Substitutions in an antibody Fv modelled against a Methylobacterium ArsR family regulator

The surface covered by the binder centred on a short strand and the glycine- and arginine-containing loop that follows it, with a second strand and nearby helix ends at its margins. It belonged to an ArsR family transcriptional regulator from an unclassified Methylobacterium, and the sequence used may represent one domain of that protein. All structures and rankings were computed, so they describe predicted interface quality and have not been tested by experiment.

Target: MHKLAPSSLSRLRTLAATGPRFYQISVYMRRLETLGLVVGTGRARPAEDSAEYEITASGRQELIERYGAS

Starting Fv: VH: EVQLLESGGGLVQPGGSLRLSCAASGFTFDEYVMNWVRQAPGKGLEWVSSITWDGSYTYYADSLKGRFTISRDNSKNTLYLQMNSLRAEDTAVYYCARYQRGASLIWGQGTLVTVSS VL: QSVLTQPPSASGTPGQRVTISCTGTSSFNIGKVLVSWYQQLPGTAPKLLIYGDNKRPSGVPNRFSGSKSGTSASLAISGLRSEDFADYYCGTVDISRKSYVFGGGTRLEIK

Here is the predicted structure of the unmutated complex.
Amino acid sequence: MHKLAPSSLSRLRTLAATGPRFYQISVYMRRLETLGLVVGTGRARPAEDSAEYEITASGRQELIERYGAS
Amino acid sequence: EVQLLESGGGLVQPGGSLRLSCAASGFTFDEYVMNWVRQAPGKGLEWVSSITWDGSYTYYADSLKGRFTISRDNSKNTLYLQMNSLRAEDTAVYYCARYQRGASLIWGQGTLVTVSS
Amino acid sequence: QSVLTQPPSASGTPGQRVTISCTGTSSFNIGKVLVSWYQQLPGTAPKLLIYGDNKRPSGVPNRFSGSKSGTSASLAISGLRSEDFADYYCGTVDISRKSYVFGGGTRLEIK
């Protein structure tokens, strides 16, 4: 279990609940990506400075270790 | 509804050049990473190249470095592959593919490139 | 050689269940990526069968299912039918090489 900022955890939980979602490109999303907890879907909206992300199996496991299976 | 229509394949001699096109429709082309994938007769799938939605980054399989160039024209919803210094081992069906969620590809029908003297 | 390894062939009889594996090499962490599966019928373009490890696109029967454990992904086909004779490929992003990669493919025969 890795140390994550509360806003990174919030985004990860939202992705687990909703599926793929656009976020503005940020250090929080890059951190999750670097850890392998999310990946980009290959879709972006440059005019909004945003990209679409989705949760990986590792990301779901991180939430299970922190909050239990839901 | 998503359509990817490849064209430009044909017979070419070794050392020759060929440009493939892929006409895209049914989606917002300038929002997606696009790919070329090829398949030699009787062989498996081989990724060739990718290009980001705005064309700012391009990536290539190591074996093809320097001979092929991927590009796109977002005003025409078209993806291109310029193939130079062609060799017999480049003989394959070439597929246009849109990368999307779930690490997945949506495929065109393919265009055959035959490199033979 | 791909960072994804599949058996070159698999077989089963009508009505049976078969699984096809897709295993990352020791340097490739399949748990940090999402895996897709493609069916290629003879003479046709590949068709998306499974995305995001275990999701089916519209029109794919539920007898096709995907799963993934830490080092390996699997495609399961239950209730085998003669029309399932095809080549099956796994695919994913290789983030370190900034590329897309496929397994070598598995020829499924229905006996």
């Amino acid at each position: 279990m890795h140390k994550l900022a509360p806003s990174s955890l919030s985004r990860l939980r939202t992705l687990a609940a909703t599926g793929p979602r656009f976020y503005q490109i940020s250090v929080y999303m890059r951190r999750l990506e670097t850890l392998g907890l999310v990946v980009g879907t290959g879709r972006a909206r440059p005019a909004e400075d945003s990209a679409e992300y989705e949760i990986t199996a590792s990301g779901r496991q991180e939430l299970i270790e922190r909050y239990g299976a839901s | 509804e998503v359509q990817l229509l490849e064209s430009g394949g044909g017979l070419v001699q070794p050392g020759g050049s060929l440009r493939l096109s892929c006409a895209a429709s049914g989606f917002t082309f300038d929002e997606y990473v696009m790919n070329w994938v090829r398949q030699a007769p009787g062989k498996g799938l081989e990724w060739v190249s990718s290009i980001t939605w705005d064309g700012s980054y391009t990536y290539y399989a190591d074996s093809l470095k320097g001979r092929f160039t991927i590009s796109r024209d977002n005003s025409k919803n078209t993806l291109y592959l310029q193939m130079n210094s062609l060799r017999a081992e480049d003989t394959a069906v070439y597929y246009c593919a849109r990368y999307q969620r779930g690490a997945s590809l949506i495929w065109g029908q393919g265009t055959l490139v035959t490199v033979s003297s | 050689q791909s960072v994804l390894t599949q058996p070159p062939s698999a077989s089963g009889t009508p009505g049976q269940r078969v699984t096809i594996s897709c295993t990352g090499t020791s340097s490739f962490n399949i748990g940090k990526v999402l895996v897709s599966w493609y069916q290629q019928l003879p003479g046709t373009a590949p068709k998306l069968l499974i995305y995001g490890d275990n999701k089916r696109p519209s029109g794919v029967p539920n007898r096709f299912s995907g799963s993934k454990s830490g080092t390996s992904a699997s495609l399961a086909i239950s209730g085998l039918r003669s029309e399932d004779f095809a080549d099956y490929y796994c695919g994913t992003v290789d983030i370190s090489r900034k590329s897309y990669v496929f397994g070598g493919g598995t020829r499924l025969e229905i006996k």

Residues are numbered sequentially along each chain shown, without an antibody numbering scheme. In the starting model, heavy-chain Glu31, Tyr32, Val33 and Trp53 lay along the target loop from Gly42 to Pro46, while heavy-chain Tyr99, Arg101 and Gly102 reached target Pro20, Thr41, Gly42 and Glu54. The light chain met target Gly36, Val39, Glu54 and Ser58. Each variant was built on and compared with the best design so far, called the template.

Light-chain Lys32→Gln ranked about the same as the starting design. The lysine had packed against target Gly36, whereas the glutamine only grazed Leu35, Gly36, Val39, Thr56 and Ser58. Elsewhere, heavy-chain Arg101 gained a salt bridge to target Glu52. The lysine's charge appeared dispensable, but the substitution was not kept.

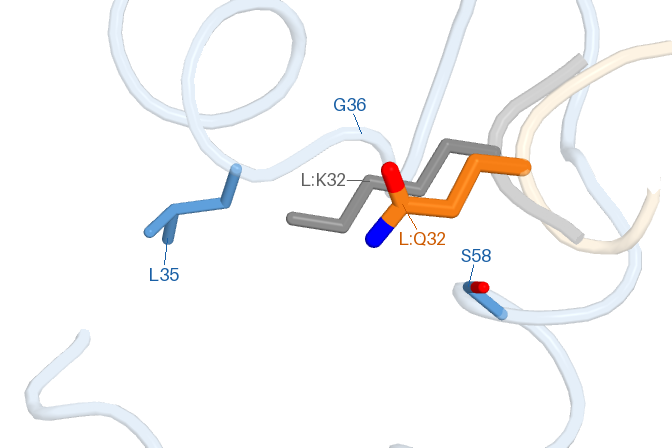
Light-chain Lys32→Gln is shown near target Leu35, Gly36 and Ser58, with the old side chain in gray, the new one in orange and target residues in blue. Here and below, any dashes link polar atoms that lie close in one sampled model; only those that persist from model to model count as bonds in the text.

Heavy-chain Gly102→Asn ranked far worse. The backbone of this CDR-H3 glycine had hydrogen-bonded to target Glu54, and the variant could not be placed confidently on the target. Asparagine retains the same backbone groups, so its side chain may have crowded the site or disfavored a loop conformation open to glycine.

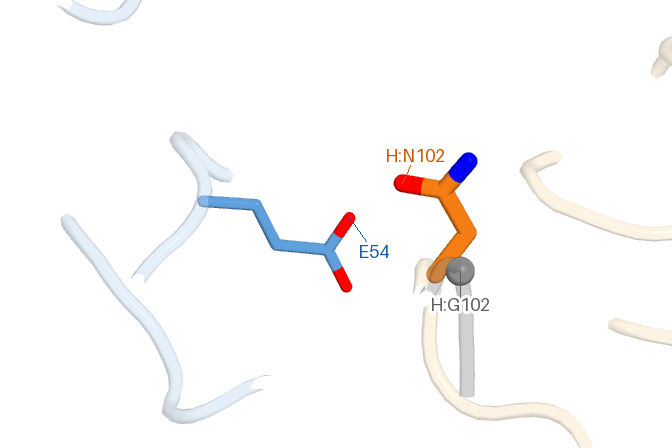
Heavy-chain Gly102→Asn is shown beside target Glu54.

Heavy-chain Glu31→Ile + Arg101→Tyr + Gly102→Arg also ranked far below the template, with no reliable pose. Glu31 had formed salt bridges with target Arg43 and Arg45, which isoleucine cannot do, and Arg101 had packed against Pro20 and Thr41. Replacing Gly102 might have been damaging enough by itself, so the other effects could not be separated.

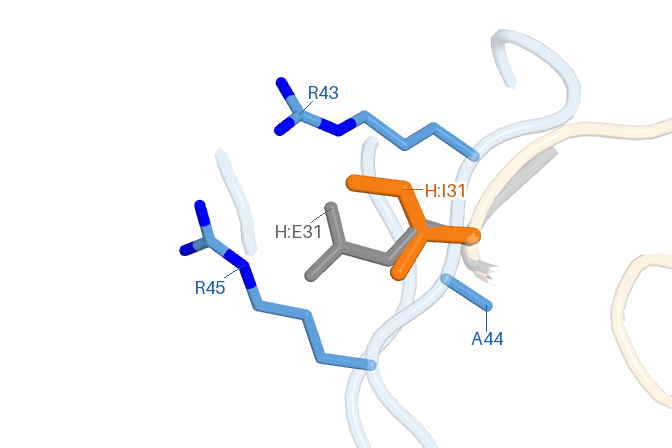
Heavy-chain Glu31→Ile, overlaid on the template's pose, is shown with target Arg43, Ala44 and Arg45.

With heavy-chain Arg101→Ser + Gly102→Ser, the ranking was much worse and the placement uncertain. Serine is probably too short to reproduce the arginine's packing on target Pro20 and Thr41. Even this small residue may have been too much at position 102, beside target Glu54, although the pair did not isolate that effect.

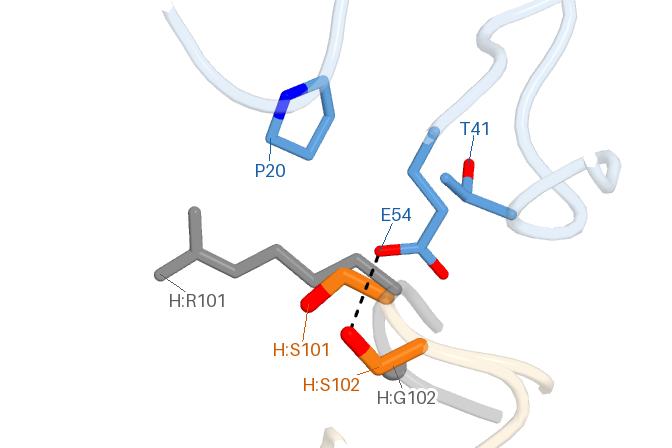
Heavy-chain Arg101→Ser + Gly102→Ser is shown with target Pro20, Thr41 and Glu54.

Heavy-chain Trp53→Tyr + Gly102→Arg + Ala103→Arg ranked far worse. The tryptophan had covered target Gly42, Arg43, Ala44 and Pro46, and Ala103 had lightly touched Glu54. Two arginines near that glutamate might seem complementary, yet no credible complex emerged. Because Gly102 was again replaced, the result said little about tyrosine at position 53.

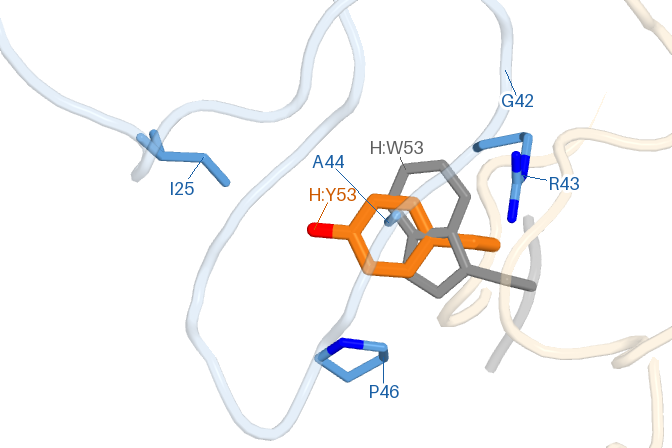
Heavy-chain Trp53→Tyr is shown with target Ile25, Gly42, Arg43, Ala44 and Pro46.

Heavy-chain Tyr32→Arg + light-chain Leu34→Phe left the ranking essentially unchanged. The tyrosine had packed against target Arg43 and hydrogen-bonded to it, while the arginine kept the packing but brought two positive charges together. Heavy-chain Glu31 lost both salt bridges, and Trp53 lost its packing on target Gly42. The phenylalanine extended the leucine's contacts with target Val39 and Glu54 to Ile55 and Thr56. Gains and losses may have cancelled, and the starting design remained the template.

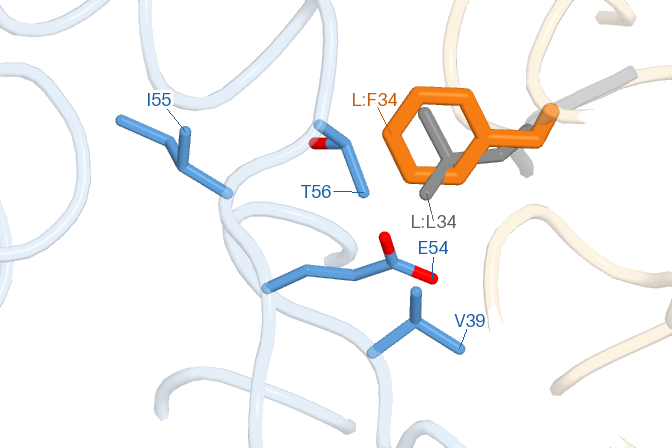
Light-chain Leu34→Phe is shown with target Val39, Glu54, Ile55 and Thr56.

A far worse ranking followed heavy-chain Val33→Asp + Tyr99→Phe + light-chain Leu34→Gly. Val33 had packed on target Gly42 and shared a backbone hydrogen bond with it, Tyr99 had rested on Thr41 and Gly42, and Leu34 on Val39 and Glu54. Burying an aspartate against the loop could have been costly, but with three substitutions and no dependable pose, the cause remained open.

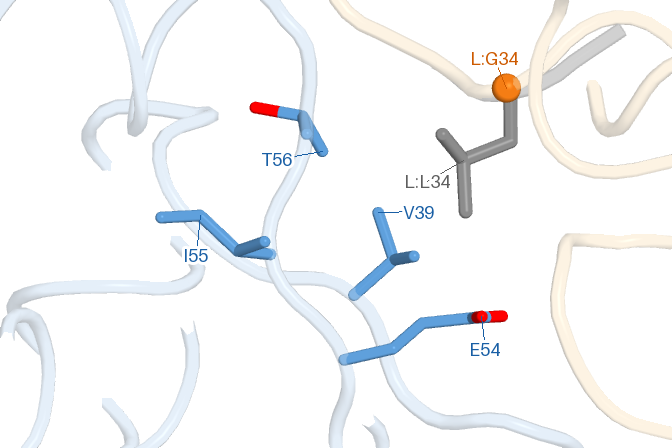
Light-chain Leu34→Gly, overlaid on the template's pose, is shown with target Val39, Glu54, Ile55 and Thr56.

Heavy-chain Tyr32→Ala ranked much worse on its own. It removed the ring and hydroxyl that had engaged target Arg43, and the Fv no longer adopted a confident pose. This suggested that the position needed a side chain large enough to lie against the arginine.

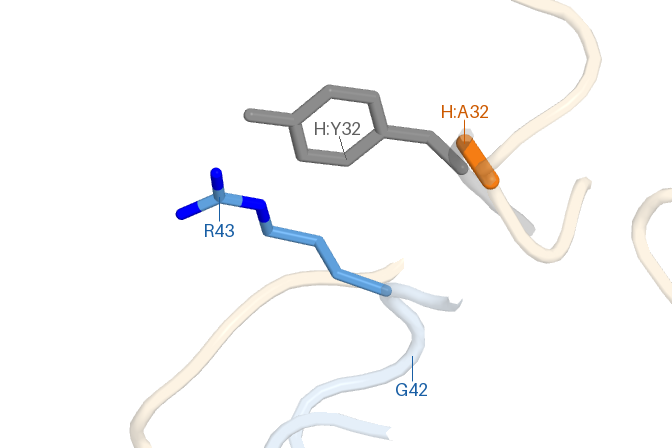
Heavy-chain Tyr32→Ala is shown with target Gly42 and Arg43.

Heavy-chain Tyr32→Trp ranked better and became the template. The tryptophan kept the packing on target Arg43 without the hydrogen bond, and heavy-chain Tyr99 gained a hydrogen bond to the backbone of target Gly40. Heavy-chain Glu31 lost its salt bridge to target Arg45, and Trp53 no longer packed on Gly42 or Arg43. A broad indole ring is a good partner for arginine, so packing plausibly mattered more here than the tyrosine hydroxyl.

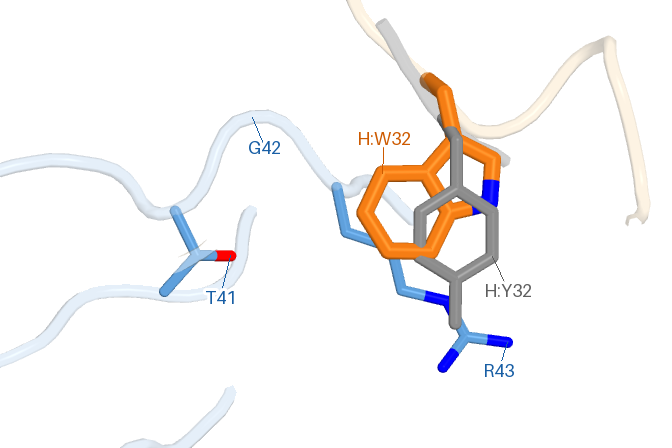
Heavy-chain Tyr32→Trp is shown with target Thr41, Gly42 and Arg43.

Heavy-chain Trp32→Glu + light-chain Gly31→Trp ranked far worse than this template and gave no trustworthy placement. Glutamate offered target Arg43 an opposite charge but little surface to pack against. Light-chain Gly31 had only brushed target Ala57 and Ser58, where a tryptophan might not have fitted. Either substitution could have been responsible.

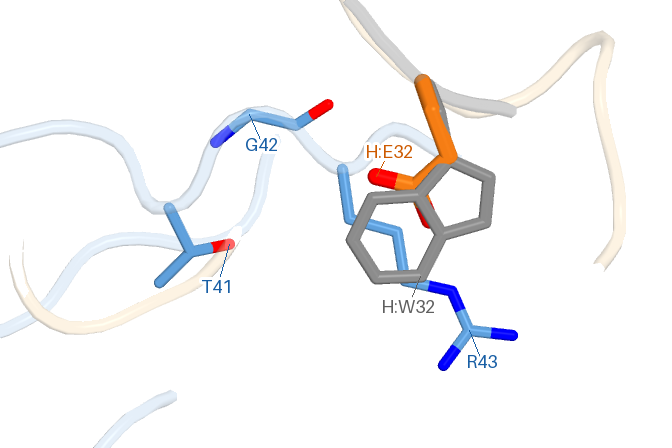
Heavy-chain Trp32→Glu, overlaid on the template's pose, is shown with target Thr41, Gly42 and Arg43.

Light-chain Leu34→Pro + Lys98→Arg + Ser99→Thr ranked better, and all three were carried forward. Leu34 had packed on target Val39, Glu54 and Thr56, of which proline retained only Val39. Arg98 formed a salt bridge with target Glu33, where the lysine had made no lasting contact. Neither residue at position 99 engaged the target steadily, and heavy-chain Tyr99 lost its bond to target Gly40. The new salt bridge was a plausible source of the gain, though it was not tested alone.

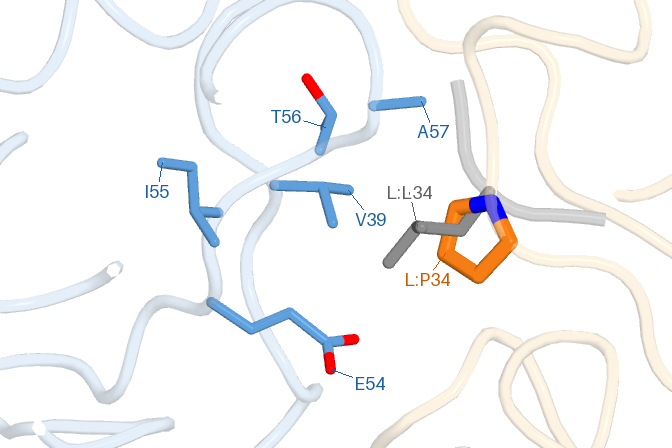
Light-chain Leu34→Pro is shown with target Val39, Glu54, Ile55, Thr56 and Ala57.

Heavy-chain Glu31→Asn + light-chain Ile95→Trp ranked worse. Asparagine kept the backbone hydrogen bond to target Ala44 and packed against it, but gave up the salt bridge to Arg43. Ile95 had packed on target Glu33 and Val39, whereas tryptophan packed on Glu33 and Thr34 and hydrogen-bonded to the Glu33 backbone. The added contacts apparently did not compensate for the lost charge pair, the lost Val39 packing, or both.

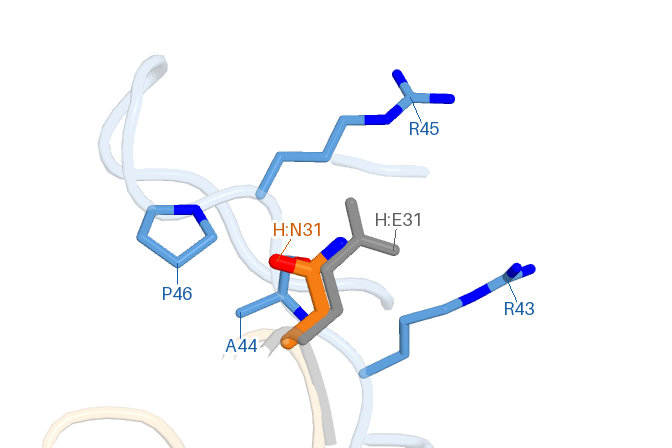
Heavy-chain Glu31→Asn is shown with target Arg43, Ala44, Arg45 and Pro46.

Heavy-chain Ala103→Leu + light-chain Pro34→Gly ranked better and supplied the next template. Leucine only skimmed target Val39 and Glu54, much as alanine had skimmed Glu54, and glycine gave up the proline's packing on Val39. These contacts did not explain the gain. Elsewhere, heavy-chain Tyr99 recovered its bond to target Gly40 and light-chain Lys32 formed a backbone hydrogen bond with target Ser58, although light-chain Ile95 stopped packing on target Glu33. The Fv may have settled differently, and glycine at light-chain position 34 was evidently acceptable in this setting.

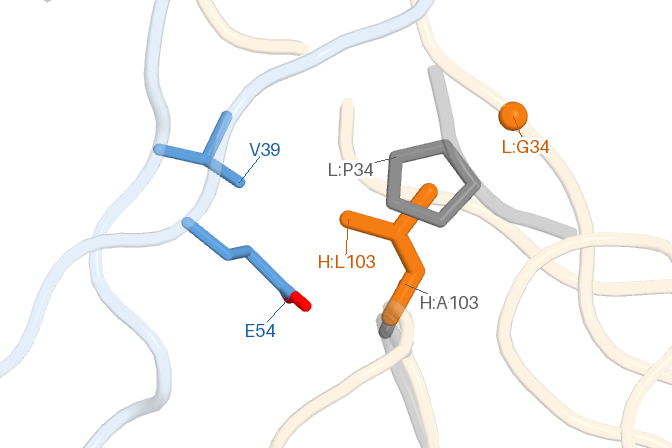
Light-chain Pro34→Gly + heavy-chain Ala103→Leu is shown with target Val39 and Glu54.

The ranking was far worse for heavy-chain Trp32→Gln + light-chain Lys32→Val, which produced no convincing pose. Glutamine removed the ring lying against target Arg43, consistent with the alanine result. Lys32 had bonded to target Ser58 through its backbone, which a branched valine might have displaced, but neither effect was isolated.

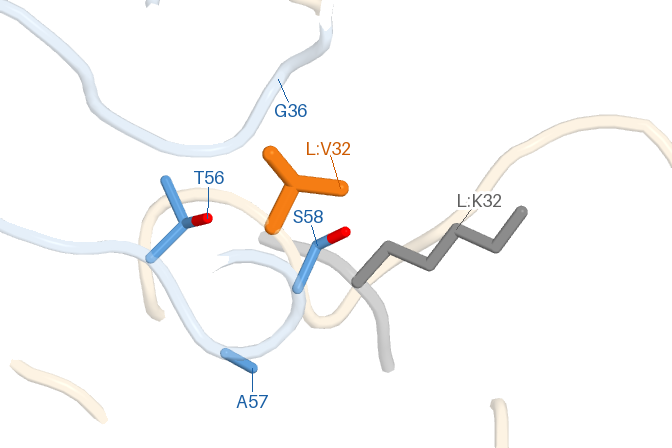
Light-chain Lys32→Val, overlaid on the template's pose, is shown with target Gly36, Thr56, Ala57 and Ser58.

Heavy-chain Trp53→Ser + light-chain Lys32→Tyr ranked much worse, and its position on the target was unresolved. Serine could hardly replace the tryptophan's packing on target Ala44 and Pro46, and tyrosine may have disturbed the light-chain backbone bond to target Ser58. The two contributions could not be distinguished.

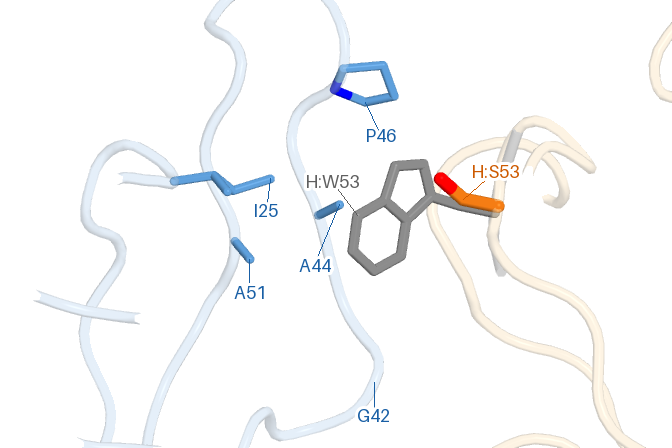
Heavy-chain Trp53→Ser, overlaid on the template's pose, is shown with target Ile25, Gly42, Ala44, Pro46 and Ala51.

The best design overall combined heavy-chain Tyr32→Trp + Ala103→Leu with light-chain Leu34→Gly + Lys98→Arg + Ser99→Thr. It ranked far better than the start, and its interface was predicted with confidence.

Final Fv: VH: EVQLLESGGGLVQPGGSLRLSCAASGFTFDEWVMNWVRQAPGKGLEWVSSITWDGSYTYYADSLKGRFTISRDNSKNTLYLQMNSLRAEDTAVYYCARYQRGLSLIWGQGTLVTVSS VL: QSVLTQPPSASGTPGQRVTISCTGTSSFNIGKVGVSWYQQLPGTAPKLLIYGDNKRPSGVPNRFSGSKSGTSASLAISGLRSEDFADYYCGTVDISRRTYVFGGGTRLEIK

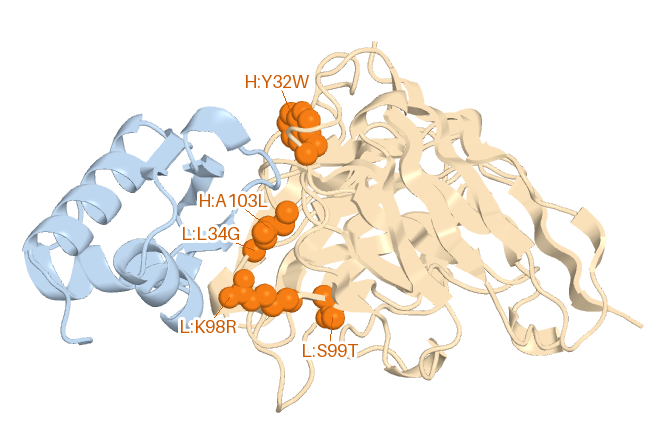
The whole final complex is shown with the target in pale blue, the binder in pale orange and side chains that differ from the start as orange spheres.

The predictions favored a heavy chain fitted closely to the target from Gly40 to Pro46. The clearest preferences, each supported by single substitutions, were a large aromatic at heavy-chain position 32, ideally tryptophan, against target Arg43, and glycine at position 102 beside target Glu54. The best model also used heavy-chain Glu31 to pair with target Arg43, Trp53 to cover Ala44 and Pro46, and Tyr99 to pack on Thr41 and Gly42 while bonding to Gly40. Backbone hydrogen bonds joined heavy-chain Glu31, Val33 and Arg101 to target Ala44, Gly42 and Thr41, respectively.

On the light chain, the favored arrangement had Arg98 opposite target Glu33, hydrophobic Ile95 on Val39 and the backbone of residue 32 bonded to Ser58, with no need for a large side chain at position 34. The predictions argued against replacing heavy-chain Gly102 or shrinking heavy-chain residue 32. Less firmly, since these were changed only in combination, they also discouraged removing the charge of heavy-chain Glu31 or the bulk of Trp53.